# Nanobody design against a Bacillus DUF2624 domain-containing protein

Target, the DUF2624 domain-containing protein from Bacillus sp. M6-12: MPFCKETGLGSFPFPNFLLFQFTAKQLSHMLKKRRDRMKLYEMMINHKLNRIQAGELKEIARQYGISIEYSQAEKISKILNGKNINIFDKRQRDGVIKQVSIILGNETAAQIESIFLSLTNT

Starting nanobody, with positions numbered sequentially along the chain: QVQLQESGGGLVQPGGSLRLSCAASGSTAGILVMGWYRQVPGKERELVATIFFTGSKVFADSARGRFTISRGNAKNTVYLQMNNLKPEDTAVYYCWSDSLSGGYQETWGQGTQVTVSS

All structures and binding effects described here were inferred by computation, and none was measured.

Round 1. The starting design served as the template, and the replacement was T to M at position 54 in CDR2, where threonine had grazed target M44. Binding was predicted to weaken. The methionine rested against target K48, while binder V58 lost target F22. A long, hydrophobic side chain may have been a poor match for this spot beside a lysine. The template was unchanged.

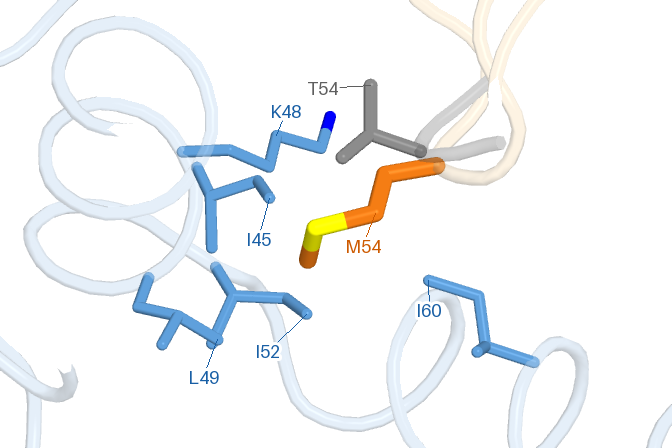
T to M at position 54 near target I45 and K48, with the old binder overlaid on the new pose, the old side chain in gray, the new one in orange and target residues in blue. Only one of the repeated predictions is pictured each time, with dashes for its possible hydrogen bonds; the text goes by what most predictions agree on, which may be fewer bonds.

Round 2. Two replacements were made together: A to N at position 29 in CDR1 and D to Y at position 98 in CDR3. A29 had touched target Y64, and D98 had formed a salt bridge with target R37 and a hydrogen bond with target Y41. The pair was predicted to weaken binding greatly and was dropped. The variant could not be placed reliably on the target. Loss of the charge pairing with R37 was a plausible cause, though neither replacement was tried alone.

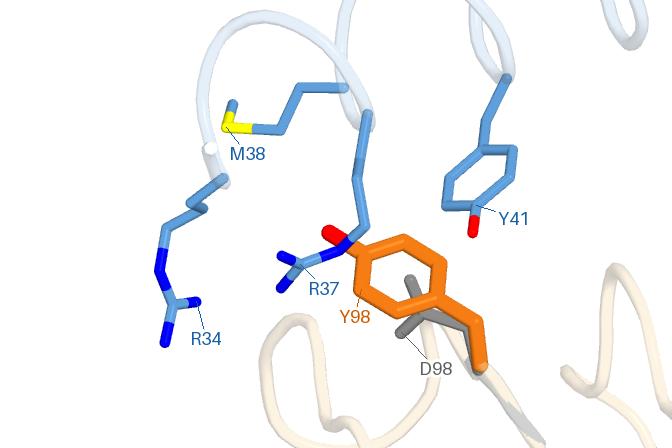
D to Y at position 98 among target R34, R37, M38 and Y41, with the variant overlaid on the earlier pose.

Round 3. The replacement was T to S at position 54, the residue in light contact with target M44. Predicted binding was essentially unchanged, and the template kept its threonine. Serine brushed M44 in the same way, suggesting that the threonine methyl group contributed little.

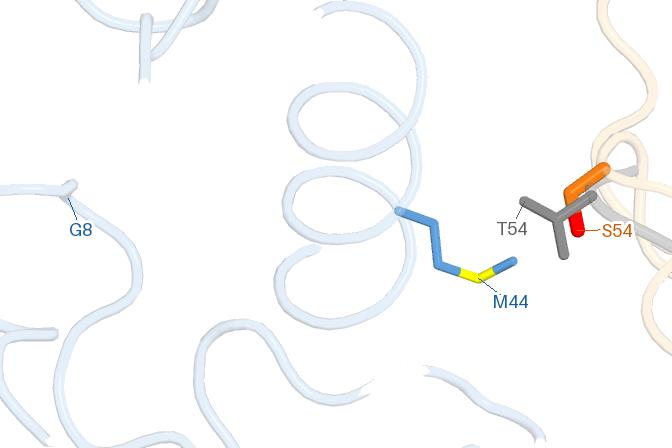
T to S at position 54, with target G8 and M44.

Round 4. In CDR2, F to Q at position 52 replaced a ring that lay against target L27 and M44. This was predicted to weaken binding, so F52 stayed. Glutamine kept only M44. Binder E44 gained a salt bridge with target K32, but binder A29 and V58 lost target Y64 and F22, respectively. A polar amide probably covered this hydrophobic patch less well than the ring had.

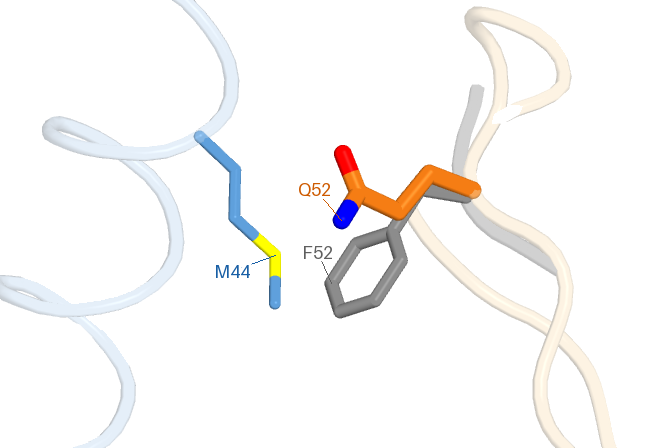
F to Q at position 52 beside target M44, with the old binder overlaid on the new pose.

Round 5. CDR3 received S to L at position 101 and Y to A at position 104. S101 had only skimmed target L119, whereas Y104 had leaned on target M38 and Y41 and hydrogen-bonded through its backbone to target R37. Together they were predicted to strengthen binding, and the variant became the template. L101 settled against L119, with a hydrogen bond between their backbones, and A104 retained M38. Binder L100 gained target M38 and binder G102 made a backbone hydrogen bond to target R34, although some contacts were lost, including the salt bridge from binder E106 to R37. The loop may have found a closer fit, but the credit could not be divided between the replacements.

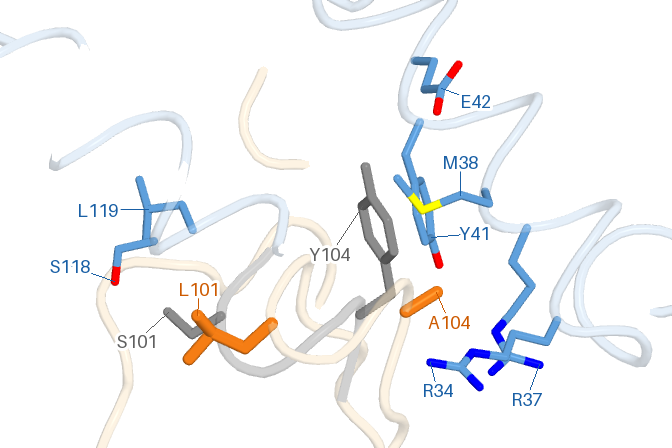
S to L at position 101 and Y to A at position 104, with target R34, R37, M38, Y41 and L119.

Round 6. The replacement was E to S at position 106 in CDR3, where glutamate now made only slight contact with target R37. Weaker binding was predicted, and E106 was retained. Serine also just reached R37, but the backbone hydrogen bonds from binder L101 to target L119 and from binder G102 to target R34 disappeared. A negative charge near the arginines may have helped even without a firm salt bridge.

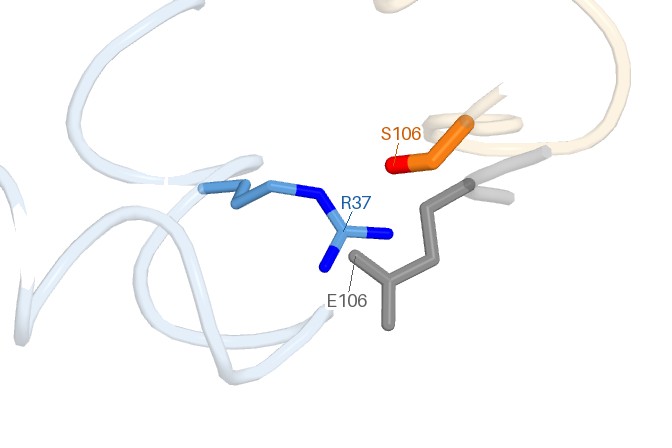
E to S at position 106, with target R37.

Round 7. L to M at position 100 changed a CDR3 residue that sat among target M38, I45, L119 and T120. It was predicted to strengthen binding and joined the template. Methionine kept M38 and T120 and exchanged the others for target Y41, E42 and F88, while binder F52 gained target L40. The longer, unbranched side chain probably reached farther between the target's helices. The backbone hydrogen bonds lost in round 6 were lost here too, so they did not appear essential.

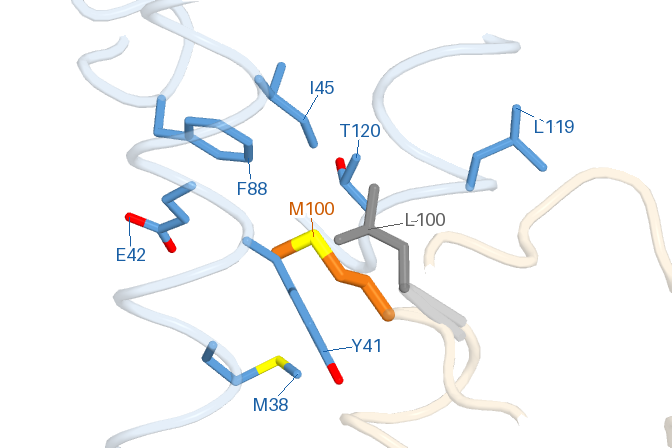
L to M at position 100 among target M38, Y41, E42, I45, F88, L119 and T120.

Round 8. In CDR1, L to F at position 32 altered a residue resting on target Y41 and I45. The prediction was for weaker binding, and the leucine stayed. Phenylalanine kept both partners and added target M44, but binder F53 and T54 lost their contact with M44. The larger ring seemed to take surface from its neighbours in CDR2.

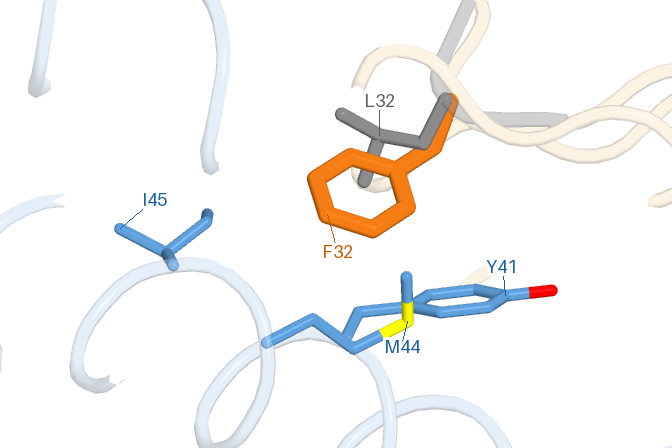
L to F at position 32, with target Y41, M44 and I45.

Round 9. The replacement was S to R at position 99, a CDR3 residue at the edge of target Y41. It was predicted to weaken binding and was not carried forward. Arginine found no lasting partner on the target. Binder W96 and E106 gained contact with target R37, the latter by a salt bridge, while binder A104 lost its backbone hydrogen bond to it. These changes gave no clear explanation, though added positive charge may have been unfavorable near the target's arginines.

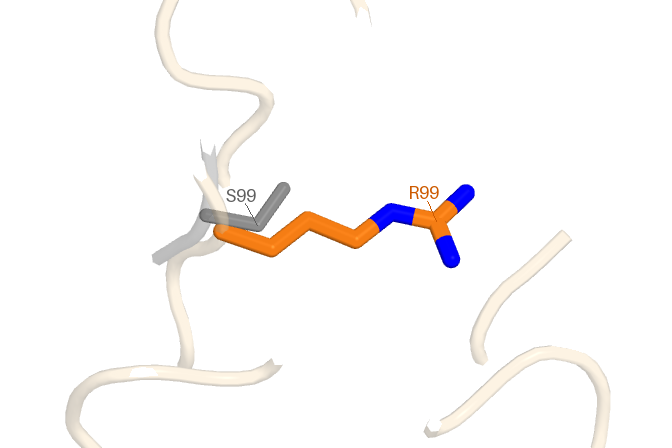
S to R at position 99, with no target residue close enough to be drawn.

Round 10. F to I at position 53 replaced a CDR2 ring that covered target M44 and I45. A large weakening of binding was predicted, leaving the template as it was. Isoleucine made no consistent contact with the target, and binder F52 lost target L40. Hydrophobicity alone appeared insufficient here, probably because the shorter, branched side chain lacked the reach and flat face of phenylalanine.

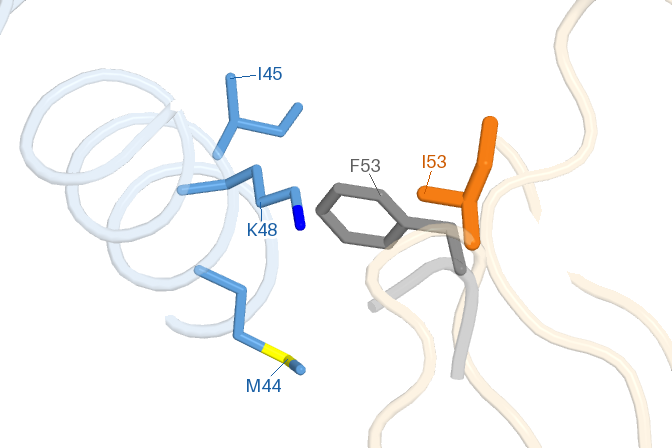
F to I at position 53, with target M44, I45 and K48.

Round 11. CDR3 received L to W at position 101, where leucine lay against target L119. Binding was predicted to weaken sharply, and L101 was kept. Tryptophan touched target S118 as well as L119, but binder M100 lost target Y41 and F88, and binder L32 lost target I45. The bulky ring probably drew the loop away from more valuable contacts.

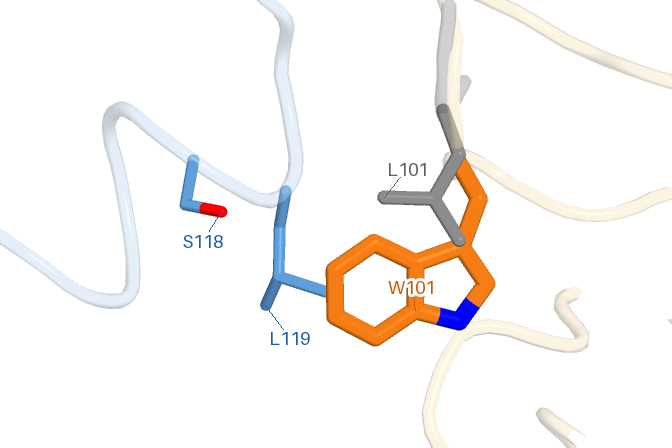
L to W at position 101 beside target S118 and L119.

Round 12. The replacement was F to Y at position 59 in CDR2, which had marginal contact with target A24. It left predicted binding about the same and was not adopted. Tyrosine was equally distant from A24, and binder framework residue L47 gained target L27. The added hydroxyl apparently had little to interact with.

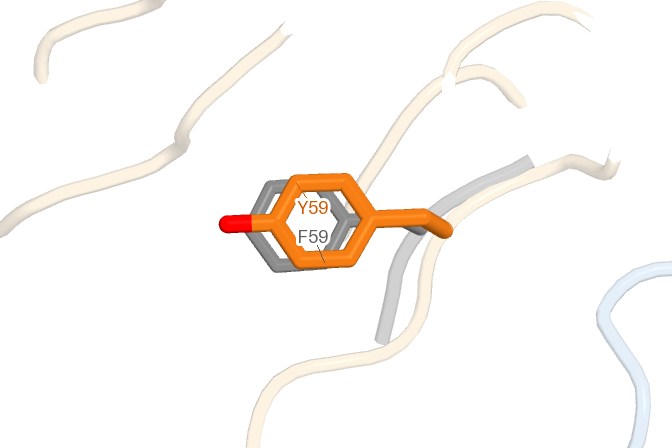
F to Y at position 59, with no target residue near enough to show.

Round 13. S to W at position 56 in CDR2 was combined with W to F at position 96 in CDR3. S56 had hydrogen-bonded to target N16, and W96 had touched target L31. No appreciable change in binding was predicted, so neither entered the template. W56 traded the hydrogen bond for contact with target L19 and F22, F96 kept L31, and binder A104 lost target M38. Both replacements may have been neutral, or their effects may have cancelled.

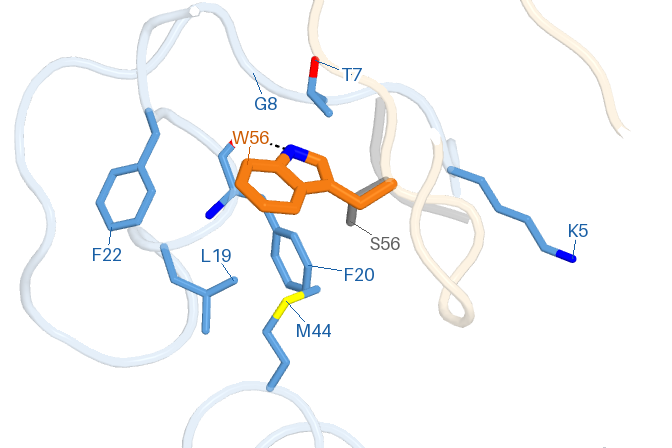
S to W at position 56, with target residues including L19, F20, F22 and M44.

Round 14. The replacement was T to D at position 54, where threonine by then rested against target M44. This was predicted to strengthen binding, and the variant became the template. The nanobody settled in a somewhat different position, with D54 against target F17. Binder F52 gained target Y41, binder W96 gained target R37, and binder E106 formed a salt bridge with R37, while binder V58 and A104 lost contacts. The benefit may have come from this repositioning. Aspartate could also have suited the nearby target K48, although no salt bridge between them appeared.

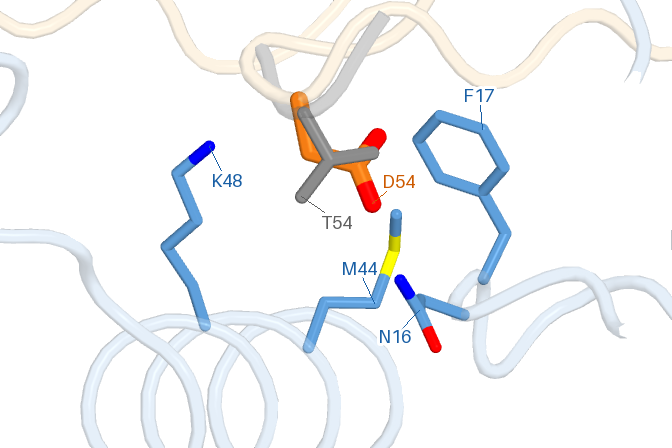
T to D at position 54, with target N16, F17, M44 and K48.

Round 15. K to R at position 57 changed a CDR2 residue that lightly touched target E6. Predicted binding held roughly steady, and the lysine stayed. Arginine brushed target N16 and L19 instead, apparently exchanging one peripheral contact for others of similar worth.

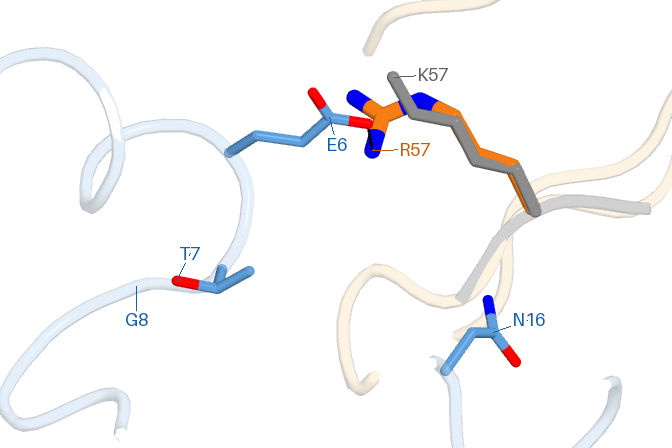
K to R at position 57, with target E6, T7, G8 and N16.

Round 16. The replacement was L to F at position 101, the binder's contact with target L119. It was predicted to weaken binding and was set aside. F101 made a backbone hydrogen bond with L119 but lost the close fit that leucine had against it. Together with round 11, this suggested that aromatic rings suited the site less well than leucine.

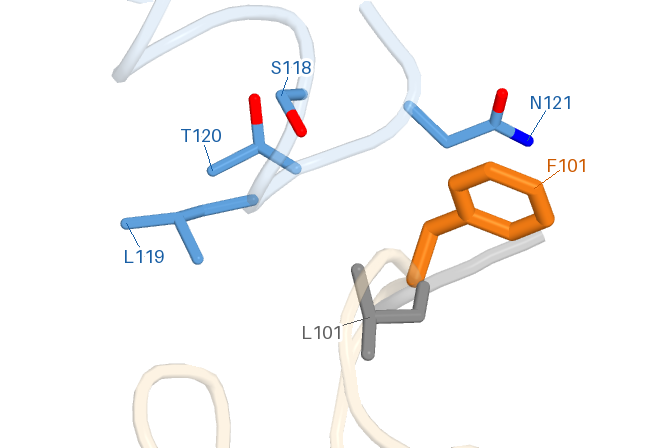
L to F at position 101, with target S118, L119, T120 and N121.

Round 17. In CDR1, L to Q at position 32 replaced the side chain lying against target Y41 and I45. Much weaker binding was predicted, and the template was retained. No dependable model of the complex emerged, so new contacts could not be assigned. A polar amide was probably costly on this hydrophobic surface.

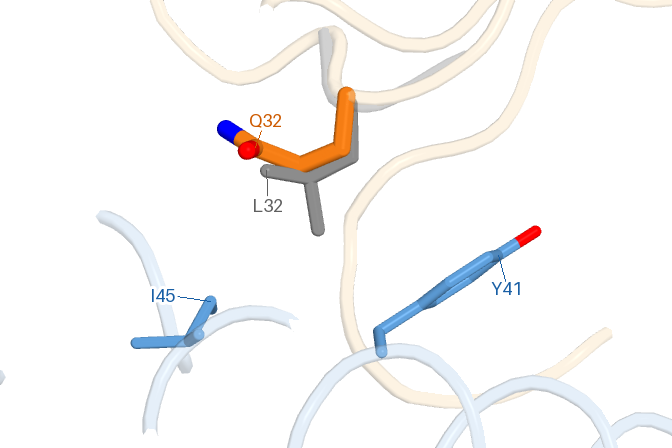
L to Q at position 32 near target Y41 and I45, with the variant overlaid on the earlier pose.

Round 18. V to I at position 33 in CDR1 came with E to Q at position 106 in CDR3. V33 had touched target Y41, and E106 had formed a salt bridge with target R37. The combination was predicted to weaken binding substantially and was discarded. The nanobody moved on the target, with I33 adding target L31 and Q106 touching R37 without the salt bridge. Binder W96 and D98 lost close contact with R37, and binder F52 exchanged Y41 for target L27. Charge loss was consistent with round 6, but the extra bulk at position 33 could also have contributed.

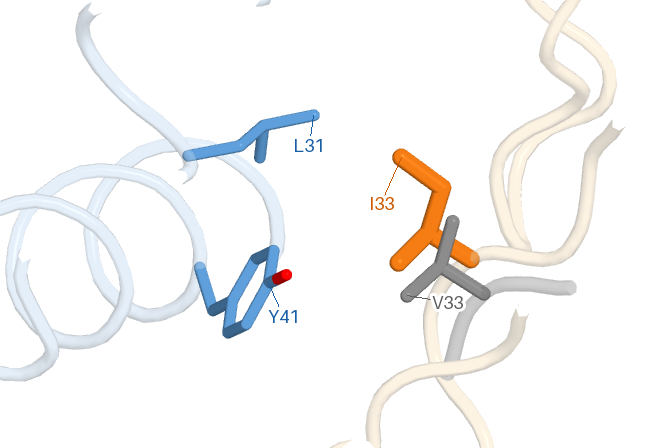
V to I at position 33, with target L31 and Y41.

Round 19. The replacement was K to I at position 57, where lysine grazed target E6. Binding was predicted to stay much the same, and the template was left alone. Isoleucine had no persistent target contact, suggesting that neither charge nor contact mattered much here.

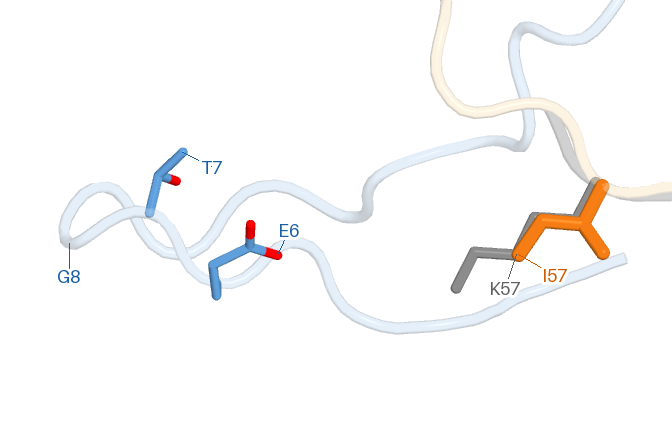
K to I at position 57, with target E6, T7 and G8.

The best design was the template from round 14, carrying D54, M100, L101 and A104. Its interface was modelled with confidence, and it was predicted to bind far more strongly than the starting nanobody.

Final sequence: QVQLQESGGGLVQPGGSLRLSCAASGSTAGILVMGWYRQVPGKERELVATIFFDGSKVFADSARGRFTISRGNAKNTVYLQMNNLKPEDTAVYYCWSDSMLGGAQETWGQGTQVTVSS

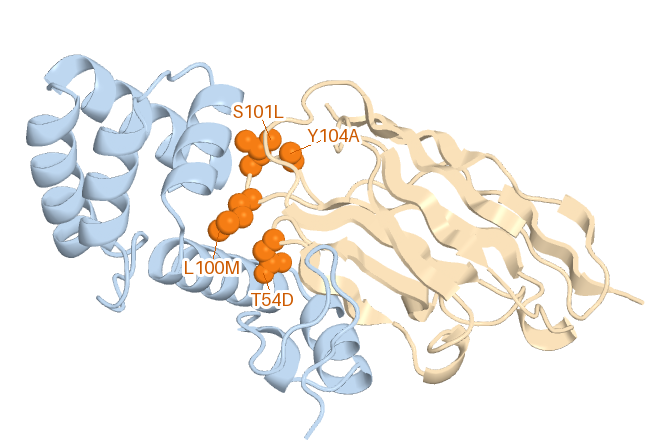
The whole final complex, with the target in pale blue, the binder in pale orange and side chains that differ from the start as orange spheres.

For this target, the predictions favored hydrophobic side chains of well-matched shape along the helical surface around target Y41, M44 and I45. That meant leucine at binder position 32 and phenylalanine at 52 and 53, with V33 also meeting Y41. In CDR3, they favored a flexible methionine at 100, reaching target M38 and F88, and leucine at 101 against target L119, which arrived together with alanine at 104.

They also favored negative charge facing target R37, supplied by binder D98 and E106, although D98 was never changed alone. Aspartate did best among the residues tried at binder position 54, while positions 57 and 59 tolerated the replacements made there. The choices to avoid, according to the predictions, were glutamine at binder 32 or 52, aromatic rings at 32 or 101, isoleucine at 53, methionine at 54, arginine at 99 and removal of the acidic groups near target R37.